# A minibinder at the surface of RimM

The target was ribosome maturation factor RimM.

Target sequence: MLTGIQPAEVVVGRIVGTFGTRGEVKIAAADTDIFRPGMRLRLHSHSEATASEAELPPETRSAVIESARLHKNVVVARLQGVDDASQAAALRGAAVSVSRDALPALEAATFREIDLVGMQVIDERLGSLGAVREVLAYPACHMLVVGSARTLVPMLSAYGMTVDAQAREIRTTLPEGFEELR

Starting binder: RLVRFHKFLEEVLINFWKKIRGKPYKEQLKFMMKINERIIELIKEGKWLPDDDDYDVDFEEVIKEVEKEL

Predicted complex (target, then binder):
Amino acid sequence: MLTGIQPAEVVVGRIVGTFGTRGEVKIAAADTDIFRPGMRLRLHSHSEATASEAELPPETRSAVIESARLHKNVVVARLQGVDDASQAAALRGAAVSVSRDALPALEAATFREIDLVGMQVIDERLGSLGAVREVLAYPACHMLVVGSARTLVPMLSAYGMTVDAQAREIRTTLPEGFEELR
Amino acid sequence: RLVRFHKFLEEVLINFWKKIRGKPYKEQLKFMMKINERIIELIKEGKWLPDDDDYDVDFEEVIKEVEKEL
Repeated sequence: MLTGIQPAEVVVGRIVGTFGTRGEVKIAAADTDIFRPGMRLRLHSHSEATASEAELPPETRSAVIESARLHKNVVVARLQGVDDASQAAALRGAAVSVSRDALPALEAATFREIDLVGMQVIDERLGSLGAVREVLAYPACHMLVVGSARTLVPMLSAYGMTVDAQAREIRTTLPEGFEELR
Repeated sequence: RLVRFHKFLEEVLINFWKKIRGKPYKEQLKFMMKINERIIELIKEGKWLPDDDDYDVDFEEVIKEVEKEL
């Protein structure tokens, strides 16, 4: 008997307003980093008579994110098919959910600092770059301190960085010129 | 502390990322550190506080300022 069936959709935020005149929406969310272009959001407009938040109202529409960015601690998102401020304003108050399948991939990109220290950093082109000696926390982009030379490596997904926790490895493809800093 | 790989700048400002992703590693690192430094300055100036949605941190403007210094 399966007893741990989880909901297929997870509420990740709420539309709290509009931004600009081209149909962008403001989304308040506990985790602002999960909102990415291409992600399908499901929108649940509440009835004005709804007093309880114990149950999510039925989905009223869905939309795919065209772009998303952080602005004043809220996500500002452009949604496909929402092209002016009137259309965006109609979405105010809507609960925002996503497929649970989208969340596991985003959650896998979050790690404890202490667990990263000691992992081997392996570049596709250069091979082993050494172990993570520490993680320097910065507001826009954290830095790994790698190897005996203590070379800084930005924690960017564009570098193809993936963590294999079982193997204790961070695999990456760094731009040309890294080898000059080893 | 919990840390994440950062995608926000890459996704929001893709045309600018296209300009810097072809540069040598050292130049990319310098850019990222200057953005970090600018955001830290904004925090020290009281323009960025946790849990307050009234902060006026516009990453696009931060990037423009850093780009002028390159």

Every structure and outcome described here was computed, and none was measured.

## The N-terminal loop and outlying positions

For p.Leu2Lys with p.Ile14Met, the predicted outcome was no change in affinity. Binder Leu2 had rested against RimM Thr110 and Arg112, whereas lysine kept only the threonine, perhaps avoiding the like-charged arginine. Binder position 14, in helix 2, made no lasting contact either way. The starting design remained the running best.

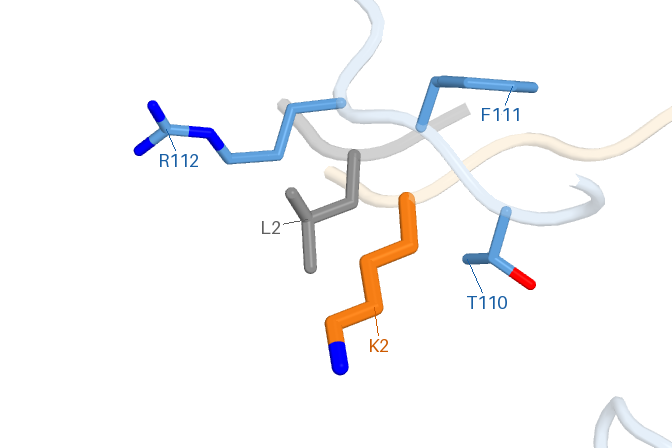
Binder p.Leu2Lys, with the old side chain gray, the new one orange, and RimM Thr110, Phe111 and Arg112 blue. These views use one predicted model apiece and draw its polar contacts as dashes; the text counts only contacts that most of the models share.

Relative to the running best, p.Phe8Pro with p.Asp56Leu was predicted to bind about the same. Neither position, in helix 1 and a later loop respectively, engaged RimM before or after. Binder Arg4 lost its salt bridge to target Asp33, suggesting that this pairing was dispensable. Neither change was kept.

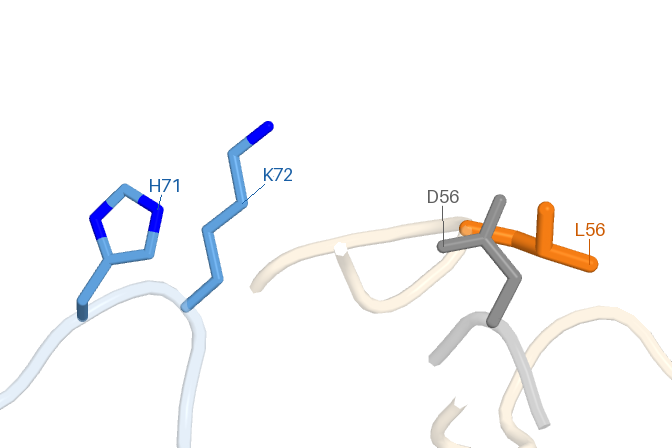
Binder p.Asp56Leu with RimM His71 and Lys72.

## Helix 3 and the target's backbone

The p.Tyr25Phe and p.Asp52Lys mutant showed essentially unchanged modelled binding and was set aside. Removing the hydroxyl at binder position 25, in helix 3, cost a hydrogen bond to the backbone of RimM Leu152. Although the pose shifted, the ring stayed among target Pro154, Tyr159, Pro175, Phe178 and Leu181, a largely hydrophobic pocket. Binder loop position 52 formed no persistent contact.

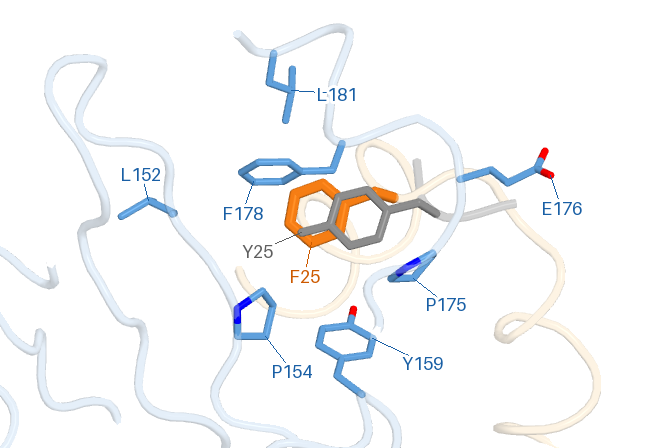
Binder p.Tyr25Phe with RimM Leu152, Pro154, Tyr159 and Phe178.

Here p.Gln28Phe with p.Asn36Asp lowered predicted binding sharply, leaving no reliable model of the complex. In helix 3, binder Gln28 had hydrogen-bonded to RimM Tyr159, and binder Asn36 to the backbone of target Ala140 and Cys141. Neither phenylalanine nor charged aspartate can donate a side-chain hydrogen bond, so either change could have been responsible.

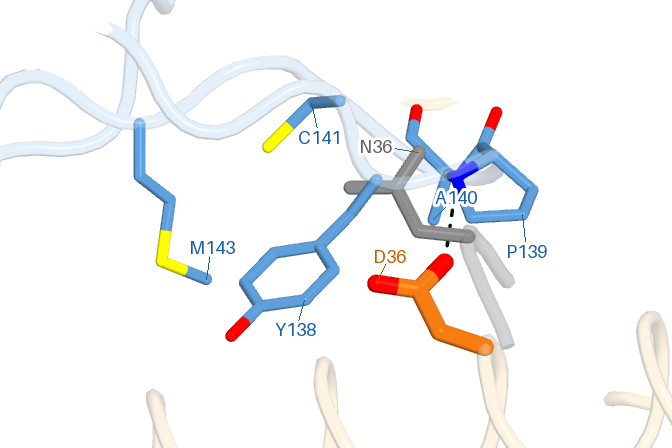
Binder p.Asn36Asp with RimM Tyr138, Ala140 and Cys141.

According to the model, p.Phe8Trp with p.Tyr25Arg greatly diminished binding, and the binder could not be placed with confidence. Binder Phe8 had no stable contact to lose, while Tyr25 had filled the hydrophobic pocket. Burying a charge there was a plausible cause, although the bulkier tryptophan could not be excluded.

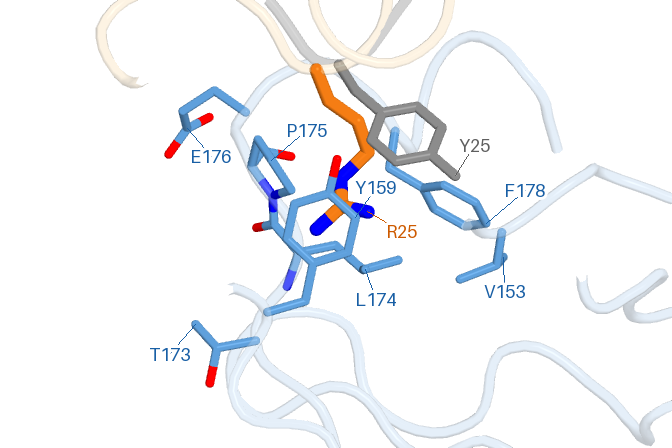
Binder p.Tyr25Arg, overlaid on the earlier pose, with RimM Tyr159, Pro175 and Phe178.

For p.His6Ile with p.Asn36Val, the prediction was a large loss of affinity, with no dependable pose. Binder His6, in the N-terminal loop, and Asn36 had both hydrogen-bonded to the backbone of RimM Ala140. Their branched, nonpolar replacements presumably left that backbone without partners.

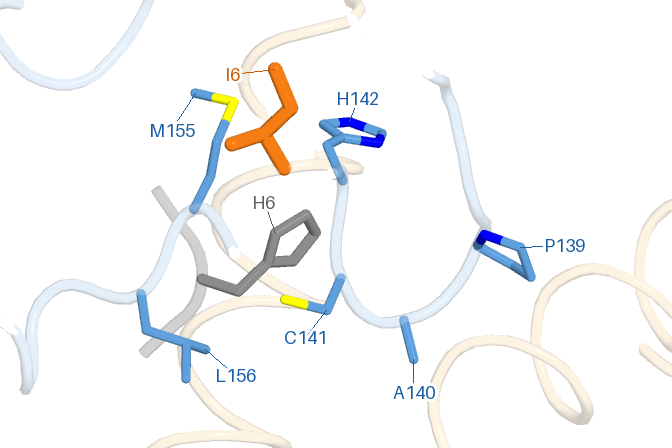
Binder p.His6Ile, overlaid on the earlier pose, with RimM Ala140, Cys141 and His142.

## The interface rim and the hydrophobic pocket

Compared with the running best, still the starting design, p.Val12Arg with p.Leu49Phe was expected to bind about equally. Neither binder position 12 in helix 1 nor loop position 49 held on to RimM in either form, which may explain the tolerance. Both changes were dropped.

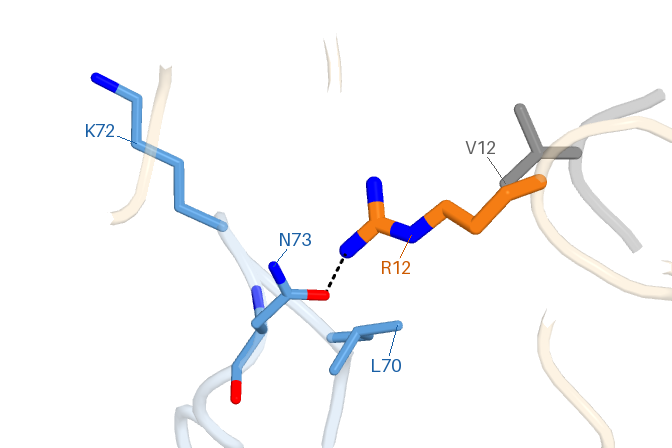
Binder p.Val12Arg, with the old binder overlaid on the new pose, and RimM Leu70, Lys72 and Asn73.

The p.Tyr25Phe and p.Phe59Tyr mutant showed improved predicted binding and became the running best. Binder Phe25 again gave up the hydroxyl's hydrogen bond, this time adding contact with RimM Val153. In helix 4, binder Tyr59 grazed target Pro139 and Ala140, where phenylalanine had made no regular contact. The earlier neutral mutant containing Phe25 hinted that Tyr59 mattered, but neither change was tested alone.

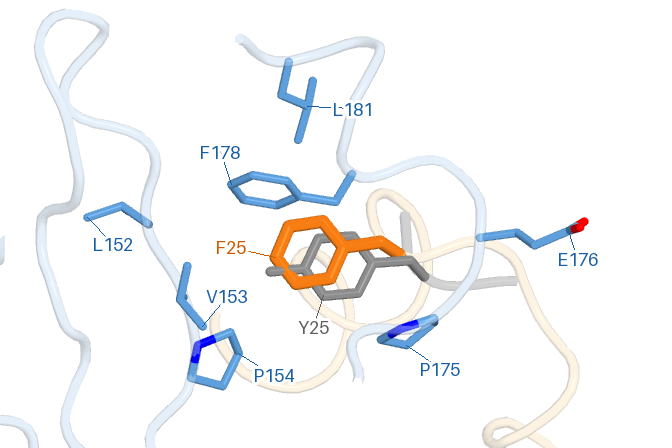
Binder p.Tyr25Phe with RimM Leu152, Val153, Pro154 and Phe178.

Next, p.Ile39Ala with p.Asp52Lys raised predicted binding greatly, and both were carried forward. In helix 3, binder Ile39 had pressed against RimM Pro139, whereas alanine only brushed it and neighbouring Ala140. Binder Lys52 stayed unengaged. Elsewhere, binder His6 gained a hydrogen bond to the backbone of target His142 and contact with target Met155, while binder Phe8 reached target Cys141. The smaller side chain may have let this RimM loop settle closer, though its effect was not isolated.

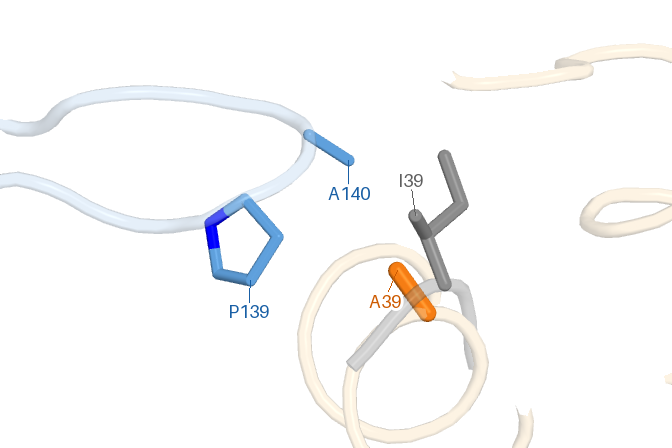
Binder p.Ile39Ala with RimM Pro139 and Ala140.

## The N-terminal loop and the helical face

By the model's account, p.Arg1Ser with p.Met32Ile strongly diminished binding. Binder Ser1 still hydrogen-bonded to RimM Glu113 but could not replace arginine's salt bridge. In helix 3, binder Ile32 touched target Met143 instead of Leu156, and binder Phe8 lost its contacts. Either the missing charge or the stiffer, branched side chain could have contributed.

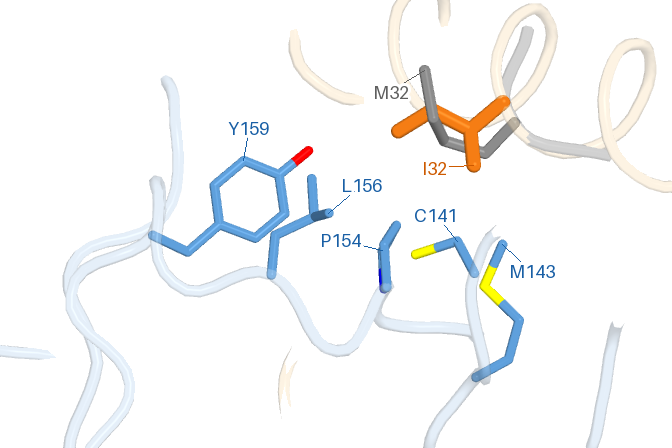
Binder p.Met32Ile, with the old binder overlaid on the new pose, and RimM Cys141, Met143, Pro154 and Leu156.

For p.His6Asn with p.Glu11Lys, the predicted outcome was a large loss of affinity. Binder Asn6 kept the hydrogen bond to RimM Ala140 but lost the one to target His142, along with packing against target His142 and Met155. A small amide apparently replaced only part of what the ring did. In helix 1, binder Lys11 gained contact with target Asp33.

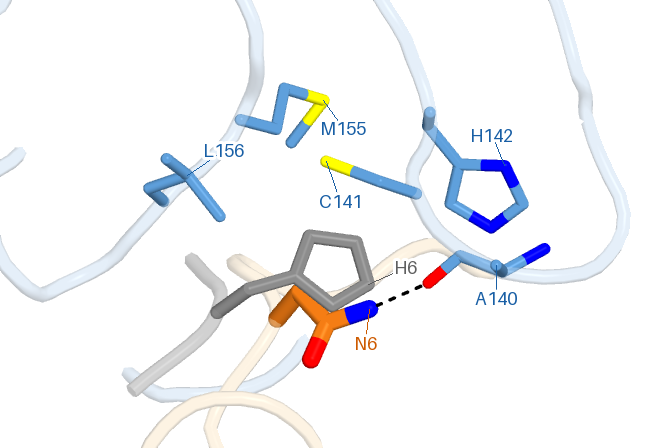
Binder p.His6Asn with RimM Ala140, His142 and Met155.

Relative to the running best, p.Trp17Phe with p.Asp51Thr was predicted to bind far worse. In helix 2, binder Trp17 had leaned on RimM Ala158, whereas the smaller ring met target Leu156. Binder loop position 51 had no consistent partner. Binder His6 also lost hydrogen bonds to target His142 and Met155, suggesting a disturbance that spread beyond the changed sites.

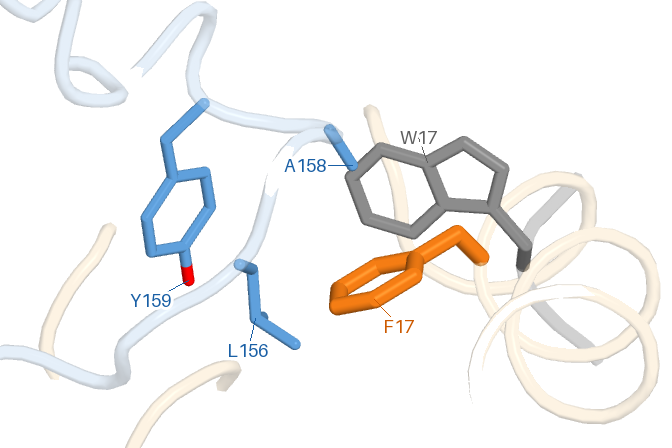
Binder p.Trp17Phe, with the old binder overlaid on the new pose, and RimM Leu156, Ala158 and Tyr159.

The p.Met33Leu and p.Ile35Val mutant, altered twice in helix 3, showed much weaker modelled binding. Binder Met33 had spanned RimM Tyr138 and Met143, but leucine reached only the latter, perhaps because it is shorter. Binder position 35 merely skimmed target Ala140 before and after, so its contacts offered no explanation.

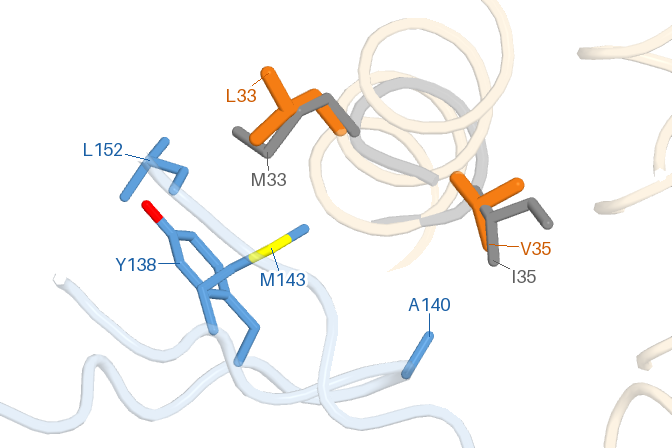
Binder p.Met33Leu and p.Ile35Val with RimM Tyr138, Ala140, Met143 and Leu152.

Here p.His6Asn with p.Pro24Asp lowered predicted binding steeply. Binder Asn6 retained only its hydrogen bond to RimM Ala140, again pointing to the value of the ring. Just before helix 3, binder Asp24 lightly touched target Pro175 and Glu176, so charge repulsion or the loss of proline's rigidity may have added to the cost.

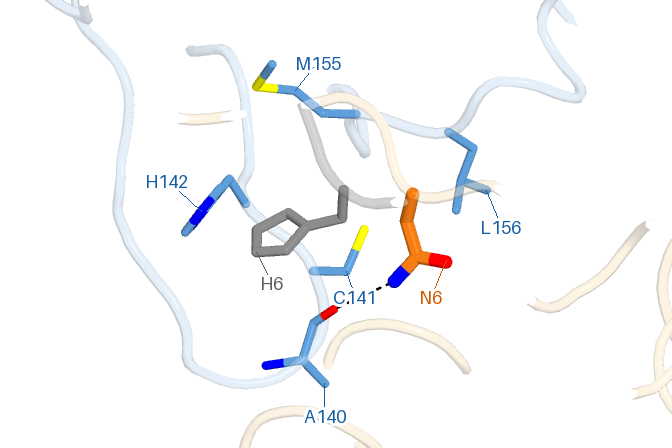
Binder p.His6Asn with RimM Ala140, Cys141, His142 and Met155.

The model indicated that p.Arg1Pro with p.Tyr59Arg greatly diminished binding. Binder Pro1 lost all of arginine's contacts, including the salt bridge and backbone hydrogen bond with RimM Glu113. In the running best, binder Tyr59 had lain against target Ala140 and hydrogen-bonded to its backbone, and arginine did neither. Both losses plausibly mattered.

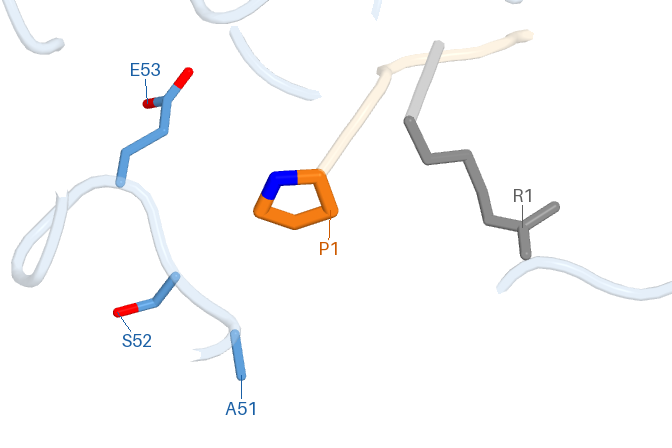
Binder p.Arg1Pro, with the old binder overlaid on the new pose, and RimM Ala51, Ser52 and Glu53.

For p.Phe25Met with p.Ile40Phe, the computed outcome was a large loss of affinity. Binder Met25 kept most pocket contacts but lost RimM Val153, and a flexible chain may have filled the space less well than a ring. Farther along helix 3, binder Phe40 touched target Tyr138 as well as Pro139, possibly crowding that loop.

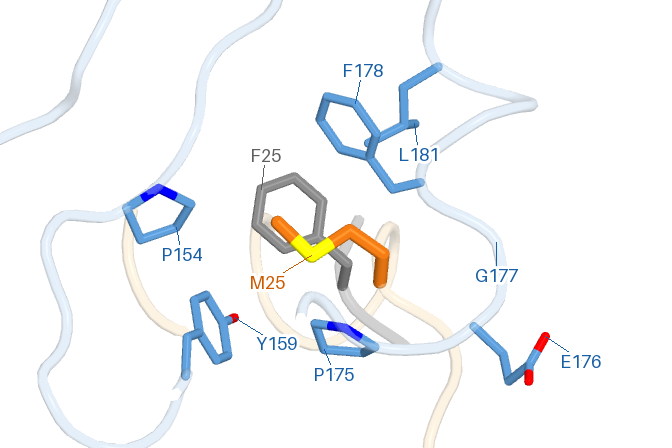
Binder p.Phe25Met with RimM Pro154, Tyr159, Phe178 and Leu181.

## The interface as a whole

The best design overall carried p.Tyr25Phe, p.Ile39Ala, p.Asp52Lys and p.Phe59Tyr. It was predicted to bind far better than the start, with a confidently modelled interface.

Final binder: RLVRFHKFLEEVLINFWKKIRGKPFKEQLKFMMKINERAIELIKEGKWLPDKDDYDVDYEEVIKEVEKEL

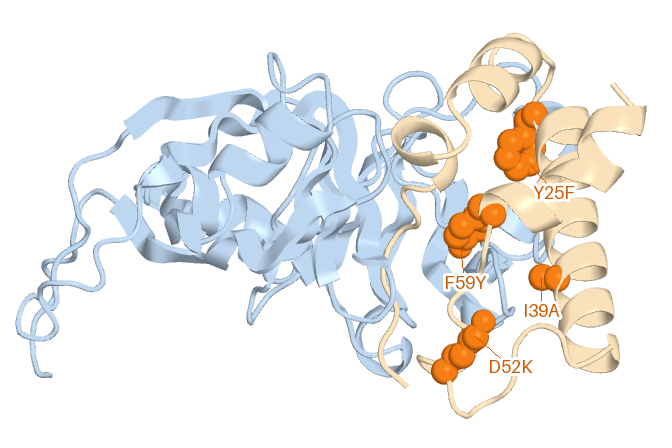
The final complex, with RimM pale blue, the binder pale orange and its changed side chains as orange spheres.

Because changes came in pairs, preferences at single positions remained inferences. The predictions favored binder side chains able to hydrogen-bond to the backbone around RimM Ala140, namely His6, Asn36 and Tyr59, with a small residue nearby at position 39. They also favored an uncharged aromatic ring at binder position 25 for the hydrophobic pocket, flexible methionines at 32 and 33, and tryptophan at 17. Binder Gln28 suited target Tyr159, and binder Arg1 supplied a positive charge for target Glu113.

The predictions disfavored mutants with arginine or methionine at binder position 25, replacements for its His6, Asn36 or Arg1, branched side chains at 32 or 33, or bulky rings at 28 or 40.